# Replacements in a minibinder against a Flavobacteriales YokE-like PH domain-containing protein

Target sequence: MLFKTSQNQKKIREELVNICGKAYTLLEKIKYGFYGSPKYLLLNIRPTAFDIDFENYNDLVYCTIEMRTKGSAIYFRHKNEEYVLMSRYNQMSFLNNDGKLEAQVKNYILKLKIADTKAHKKFMQSFMKSRNFSSQ

Starting binder, 77 residues: SNMGKVLSKQQRESLLKFLSNKIEDFEVLEVEKTGEENVFIVYVRDYSEPGKPIYEYEVIFDLEGYVGEVFELRKIN

Folding the sequences together gives this model.
């Protein structure tokens, strides 16, 4: 589910396809608007894993969400390491409270902040569309 | 509540799972249909919070009945 991308890169590529499915082609992205999310400010992730620690980290952490045919991959960088959290669409849900965005992703809870409200709305429309493709 | 009459079994199970991840002790009071088949207004009392407020949520389900995005519209004291 949560991986450090510098480790076991072959396994991560295999799991990405297995959990999240294939990436959309450029033509599919254009046709359906499946370009992925804007940057969100990542304020916290629970439970913690690896040596991720937001309390004592001086830089801002941003994440993006890539839509795939079966689910989504959430990417962020912390202390010069890239991480990916992989999930099927049906194990992902979002609570939006006035730009404070809480994502429930399987057993993880991510606290996010929306910087670009218009881009977020466009992404969520695409996310629900991609998600509904997955159910067929 | 009318939840069982308004929501499908999958929608109900998904909504309750979503709420339980956020609220320790709650009750779904009412579910209202909207003009969109997969969108509902849901009123939830939070017994864990002082004042036991009612939250008004807009809940958007996917075609399989899983919760996609939820908006907190207002808090009713």
């Amino acid at each position: 589910m949560l991986f450090k991308t510098s480790q076991n890169q072959k396994k991560i590529r295999e799991e990405l396809v297995n959990i999240c499915g294939k990436a959309y082609t450029l033509l599919e992205k254009i046709k359906y608007g499946f370009y992925g999310s804007p940057k969100y400010l990542l304020l916290n992730i629970r439970p913690t894993a690896f040596d991720i620690d937001f309390e004592n980290y001086n830089d801002l952490v941003y994440c993006t969400i890539e839509m795939r045919t079966k689910g989504s991959a959430i990417y962020f960088r912390h202390k010069n390491e890239e991480y990916v959290l992989m999930s099927r669409y049906n194990q992902m849900s979002f609570l939006n409270n006035d730009g404070k965005l809480e994502a429930q992703v399987k057993n993880y809870i991510l606290k996010l902040k929306i910087a670009d409200t218009k881009a977020h709305k466009k992404f969520m429309q695409s996310f629900m569309k991609s998600r509904n493709f997955s159910s067929q | 509540s009318n939840m069982g009459k308004v929501l499908s079994k999958q929608q109900r199970e998904s909504l309750l799972k979503f709420l339980s991840n956020k609220i320790e002790d709650f009750e779904v009071l009412e579910v209202e249909k909207t003009g969109e088949e997969n969108v509902f207004i849901v009123y939830v009392r939070d017994y864990s919070e002082p004042g036991k407020p009612i939250y008004e949520y807009e809940v958007i389900f996917d075609l399989e009945g899983y919760v996609g995005e939820v908006f907190e519209l207002r808090k009713i004291n």

The target was a YokE-like PH domain-containing protein from a Flavobacteriales bacterium, and the sequence may represent one domain of it. The site comprised a target strand running through Ser93 to Asn97, neighbouring strand residues such as Gln104, and a helical face from Met124 to Ser135. The binder's fourth strand paired with target Phe94 and Asn96, its first helix lay over Leu95 and Gln104, and the loop from binder Asp62 to Val67 reached the target helix.

All structures and effects came from computer prediction, and none was confirmed by experiment. Each mutant was made from the parent, meaning the best design up to that point, and compared with it.

## 1. p.Leu63Gln

Binder loop residue Leu63 rested against target Asn132 and hydrogen-bonded to it through the backbone. In the presence of p.Leu63Gln, predicted binding appeared unaffected, and the parent was kept. Glutamine preserved both interactions, suggesting that the greasy character of leucine mattered little here.

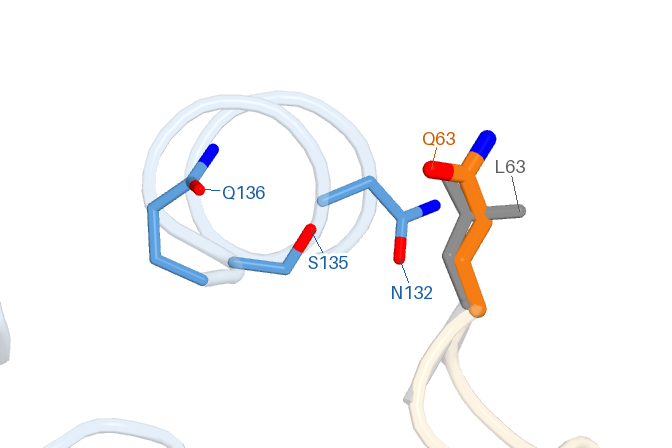
Close-up of p.Leu63Gln with target Asn132, Ser135 and Gln136, showing the old side chain in gray, the new one in orange and target residues in blue. These views use one predicted model apiece and draw its polar contacts as dashes; the text counts only contacts that most of the models share.

## 2. p.Leu63Ala

The same leucine, next to target Asn132, was shortened to alanine. Applied to this binder, p.Leu63Ala was predicted to be neutral and was not adopted. Alanine kept the contact and the backbone hydrogen bond, while binder Glu72 gained a hydrogen bond to target Asn97. Position 63 probably contributed mainly through its backbone.

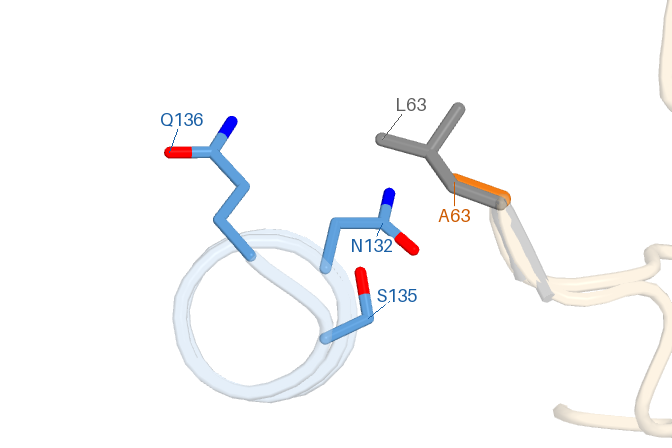
Position 63 in p.Leu63Ala, with target Asn132, Ser135 and Gln136.

## 3. p.Glu30Lys

Glu30, in the binder's first strand, had no lasting contact with the target. In terms of predicted binding, p.Glu30Lys made the binder superior to the parent, and this mutant became the new parent. Lys30 also stayed clear of the target. A hydrogen bond from binder Glu72 to target Asn97 appeared, but it had brought no benefit in mutant 2, so the contacts did not explain the gain.

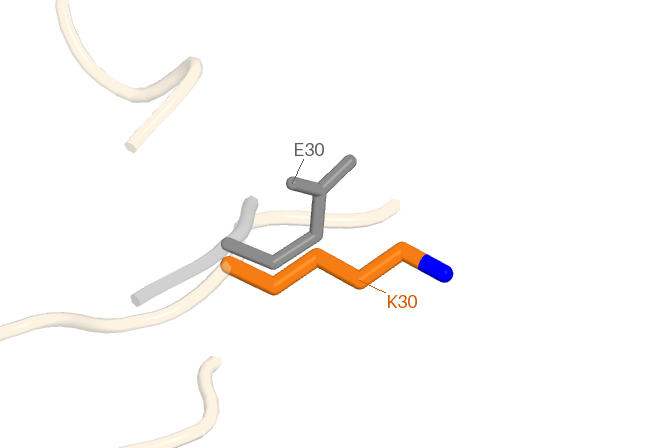
Close-up of p.Glu30Lys, with no target residue near enough to be drawn.

## 4. p.Phe18Tyr

Phe18, in the binder's first helix, lay against target Ser93, Leu95 and Gln104, with a backbone hydrogen bond to Gln104. With p.Phe18Tyr, predicted binding appeared greatly diminished, and the replacement was dropped. The mutant could not be placed reliably on the target, leaving no contacts to interpret. Tyrosine adds only a hydroxyl, so the site may have lacked room for a polar group at the ring's tip.

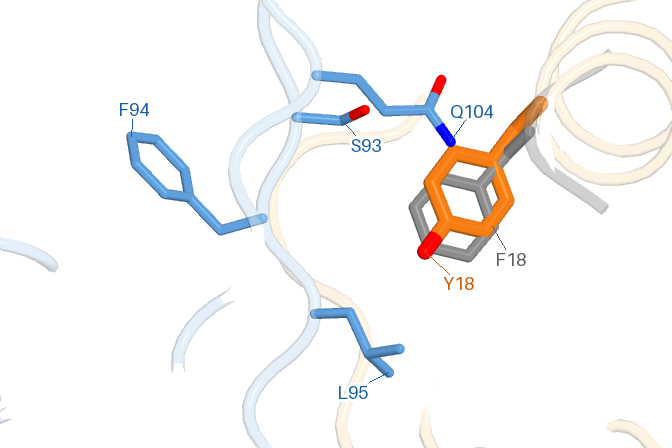
Close-up of p.Phe18Tyr with target Ser93, Phe94, Leu95 and Gln104.

## 5. p.Gly68Phe

Gly68, in the binder's fourth strand, was hydrogen-bonded to target Phe94, backbone to backbone. The replacement p.Gly68Phe was predicted to be neutral for binding, so the parent stood. The strand pairing survived and the ring reached target Met124, Phe127, Met128 and Arg131, but binder Glu69 lost its hydrogen bond to target His120. The added packing may have been offset by disturbance nearby.

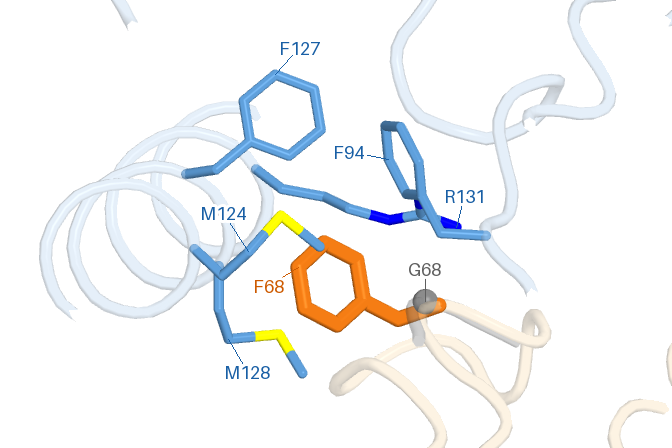
Position 68 in p.Gly68Phe, with target Phe94, Met124, Phe127, Met128 and Arg131.

## 6. p.Ile60Val

Ile60, in the binder's third strand, only grazed target Met128. For target binding, p.Ile60Val presumably left the binder on par with the parent, and it was not retained. Valine brushed Met128 just as lightly, so the missing methylene had probably added little to the interface.

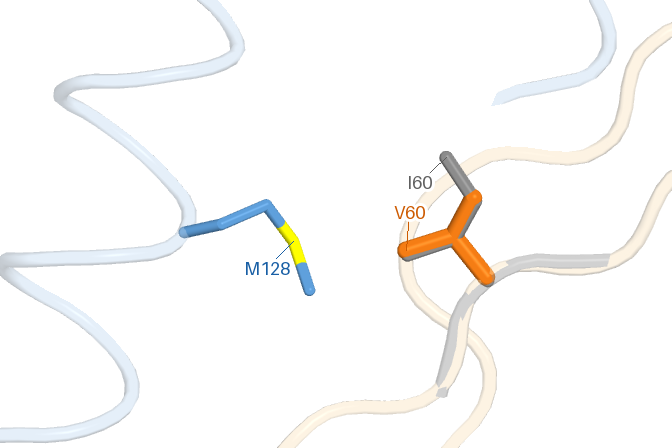
Close-up of p.Ile60Val with target Met128.

## 7. p.Lys22His

Lys22, in the binder's first helix, leaned on target Leu95. In the presence of p.Lys22His, modelled binding appeared enhanced, and the replacement joined Lys30 in the parent. His22 kept the Leu95 contact and also touched and hydrogen-bonded to target Glu102. The compact imidazole ring likely suited this mixed surface, covering the leucine while presenting a polar nitrogen to the carboxylate.

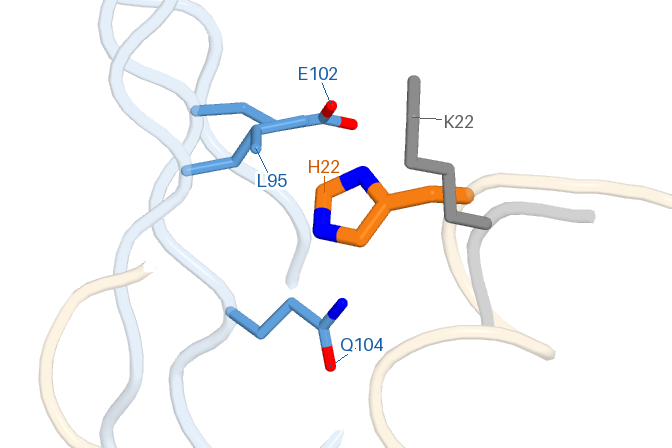
Position 22 in p.Lys22His, with target Leu95, Glu102 and Gln104.

## 8. p.Tyr66Phe

Binder loop residue Tyr66 sat against target Asn90. Applied to the parent, p.Tyr66Phe was predicted to be neutral for binding and was set aside. Phenylalanine made the same contact, which suggested that the hydroxyl was dispensable.

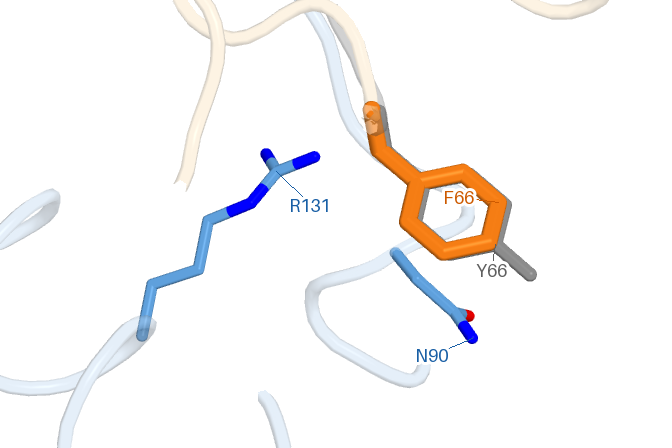
Close-up of p.Tyr66Phe with target Asn90 and Arg131.

## 9. p.Phe18Tyr

This time tyrosine was introduced into the parent carrying His22, where binder Phe18 touched target Ser93, Phe94, Leu95 and Gln104 and kept its backbone bond to Gln104. In predicted binding, p.Phe18Tyr made the binder far inferior to the parent, which was kept.

Tyr18 touched Ser93 and Phe94 and hydrogen-bonded to the Phe94 backbone, but left Leu95 and Gln104. Binder Asn21 switched its hydrogen bond from Gln104 to Ser93, and binder His22 also engaged Ser93. Farther off, binder Asp62 no longer lay against target Arg131, and binder Leu63 lost its bond to target Asn132. Accommodating the hydroxyl seemed to have shifted the binder across the site.

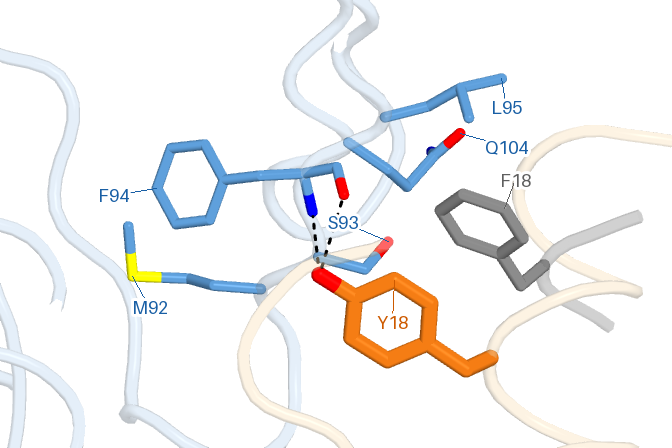
Position 18 in p.Phe18Tyr, with target Met92, Ser93, Phe94, Leu95 and Gln104.

## 10. p.Asp62Tyr

Binder loop residue Asp62 lay against target Arg131 and formed a salt bridge with it. In the presence of p.Asp62Tyr, predicted binding appeared sharply diminished, and the mutant was discarded. Tyrosine touched target Phe127, Met128 and Arg131, but the salt bridge was gone, as was the backbone hydrogen bond from binder Val67 to Arg131. The charge pair had probably held the arginine against the loop in a way that ring packing could not.

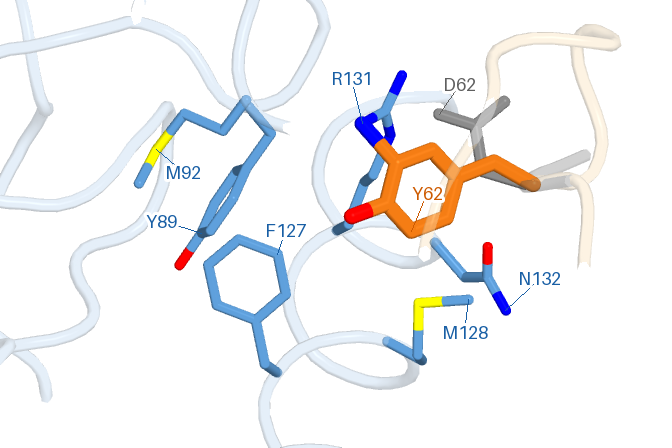
Close-up of p.Asp62Tyr with target Tyr89, Met92, Phe127, Met128, Arg131 and Asn132.

## 11. p.Glu64Lys

Glu64, in the same binder loop, contacted target Ser135. The charge reversal p.Glu64Lys was predicted to be neutral for binding and was not carried forward. Lysine touched target Gln136 and hydrogen-bonded to the backbone of Arg131, Ser134 and Gln136. Such bonds near the end of a helix probably compete with water, which could explain why they added no clear benefit.

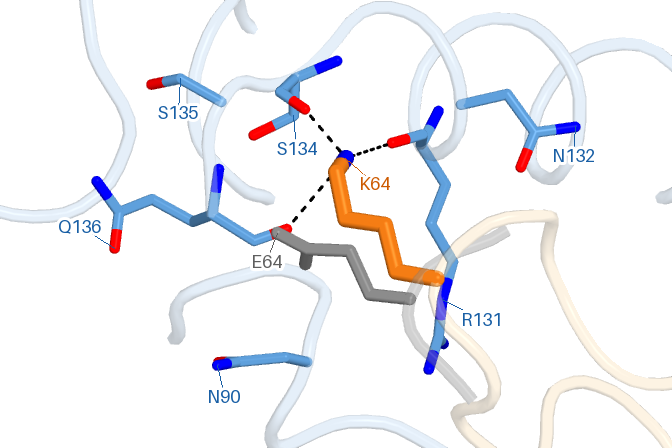
Position 64 in p.Glu64Lys, with target Asn90, Arg131, Asn132, Ser134, Ser135 and Gln136.

## 12. p.Phe71Met

Phe71, in the binder's fourth strand, rested on target Asn96. In terms of predicted binding, p.Phe71Met made the binder inferior to the parent and was rejected. Methionine still touched Asn96, so the contacts gave no clear reason. A flat, rigid ring may have covered the asparagine or supported the strand better than a flexible chain.

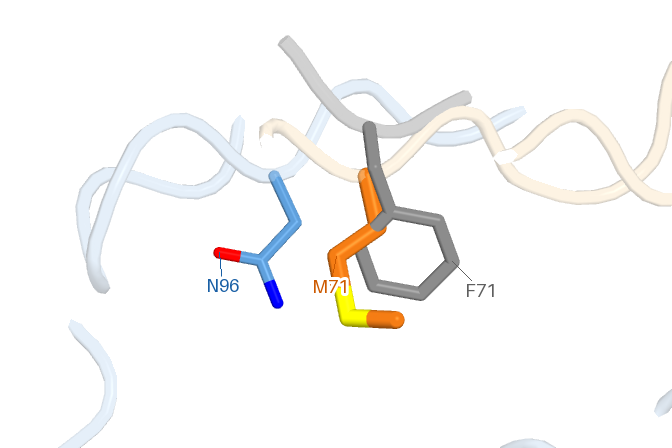
Close-up of p.Phe71Met with target Asn96.

## 13. p.Glu69Ile

Glu69, also in the binder's fourth strand, touched target Phe94 and Met124 and hydrogen-bonded to Asn96 and His120. With p.Glu69Ile, predicted binding appeared enhanced, and the mutant became the parent. Isoleucine gave up those hydrogen bonds and nestled against target Met124, Phe127 and Met128, while binder Val70 gained a further backbone bond to Asn96. This hydrophobic patch likely preferred a nonpolar partner to a carboxylate, and a beta-branched residue also suits a strand.

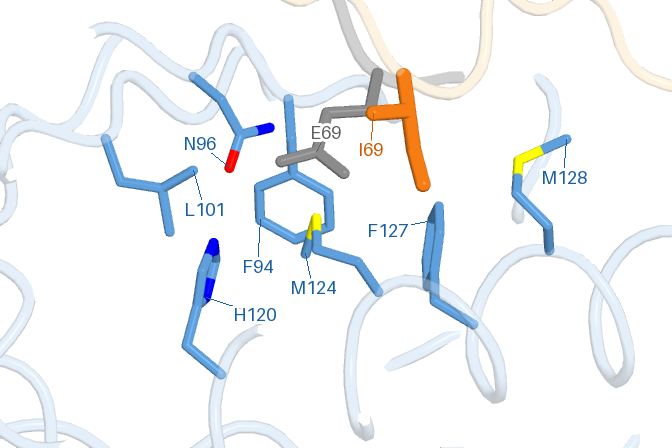
Position 69 in p.Glu69Ile, with target Phe94, Asn96, Leu101, His120, Met124, Phe127 and Met128.

## 14. p.Val70Ile

Binder Val70 paired its backbone with target Phe94 and Asn96 and lay against Leu95. Applied to this parent, p.Val70Ile was predicted to be neutral for binding and was left out. Isoleucine kept the pairing and the Leu95 contact, though not the additional bond to Asn96. Binder Phe18, Ile60 and Val67 gained contacts with target Phe94, Met128 and Ser93, respectively. Either branched side chain seemed adequate at position 70.

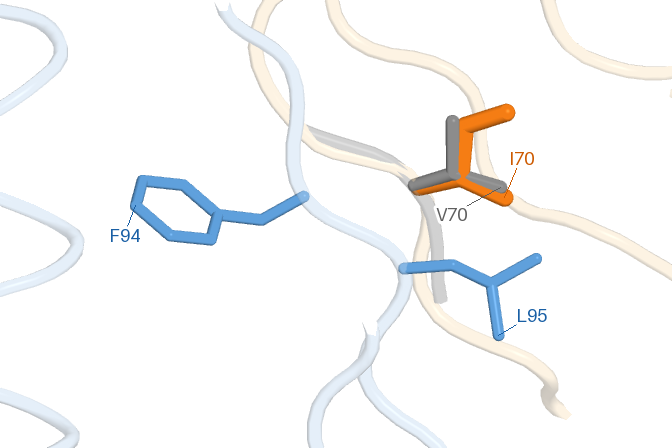
Close-up of p.Val70Ile with target Phe94 and Leu95.

## 15. p.Asp62Lys

Binder Asp62, the salt-bridge partner of target Arg131, was exchanged for lysine. For target binding, p.Asp62Lys presumably made the binder far inferior to the parent, and it was not kept. No trustworthy arrangement of the complex emerged. Lysine may have been repelled by the arginine, but uncharged tyrosine had also fared badly, so loss of the negative charge was the likely common cause.

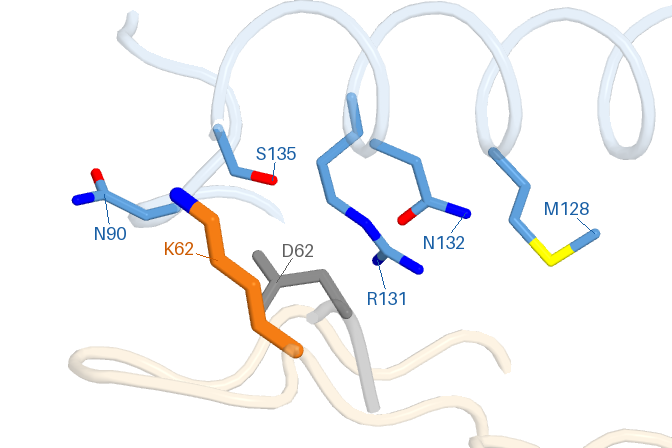
Position 62 in p.Asp62Lys, with target Asn90, Met128, Arg131, Asn132 and Ser135.

## 16. p.Phe61Asp

Phe61, in the binder's third strand, made only glancing contact with target Met128. In the presence of p.Phe61Asp, predicted binding appeared diminished, and the parent was retained. Aspartate was equally marginal to the interface. Binder Val67 gained a backbone hydrogen bond to target Ser93, but binder Ile69 lost touch with target Phe127. The effect was probably indirect, since a small charged residue in place of a ring could unsettle the binder's own fold.

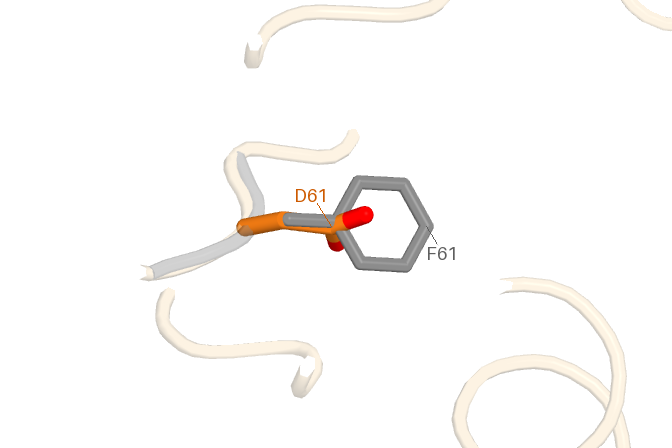
Close-up of p.Phe61Asp, with no target residue in drawing range.

## 17. p.Gly68Ala

Binder Gly68, whose backbone paired with target Phe94, was given a methyl side chain. The replacement p.Gly68Ala was predicted to be neutral for binding, and the parent was unchanged. Alanine kept the pairing and touched target Met128 and Arg131, while binder Ile60 settled against Met128. As with phenylalanine, there seemed to be room for a side chain but little reward for adding one.

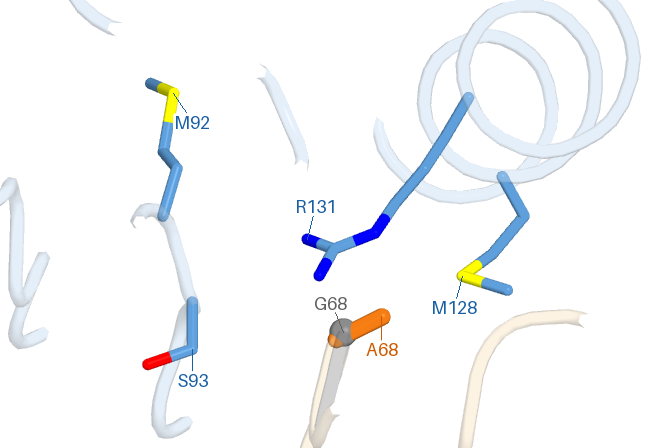
Position 68 in p.Gly68Ala, with target Met92, Ser93, Met128 and Arg131.

## The resulting design

The best design overall was mutant 13, carrying p.Lys22His/p.Glu30Lys/p.Glu69Ile. It was predicted to bind far better than the starting binder, and its interface was modelled with confidence.

Final binder: SNMGKVLSKQQRESLLKFLSNHIEDFEVLKVEKTGEENVFIVYVRDYSEPGKPIYEYEVIFDLEGYVGIVFELRKIN

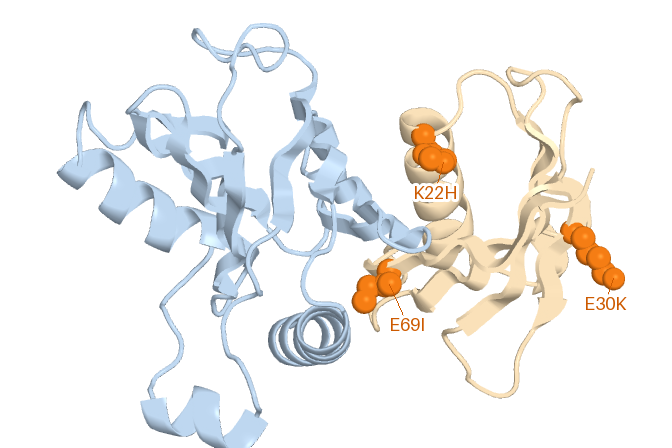
The whole final complex, with the target in pale blue, the binder in pale orange and side chains that differ from the start as orange spheres.

## What the target wants from a binder

The predictions favored a binder strand whose backbone, at positions 68, 70 and 72, paired with target Phe94 and Asn96. Along it, they preferred hydrophobic isoleucine to glutamate at 69, facing target Met124, Phe127 and Met128, and phenylalanine to methionine at 71, over Asn96. In the binder helix, they favored phenylalanine at 18, against target Leu95 and Gln104, and histidine at 22, linking Leu95 and Glu102. In the loop, they favored an acidic residue at 62 opposite target Arg131. Lysine at binder position 30 also helped predicted binding, for no evident reason.

Binder positions 60, 63, 64, 66, 68 and 70 tolerated the replacements tried, and extra contacts alone did not ensure a predicted gain. The models argued most strongly against adding a hydroxyl to binder Phe18 or removing the negative charge of binder Asp62, and also against putting aspartate in place of binder Phe61.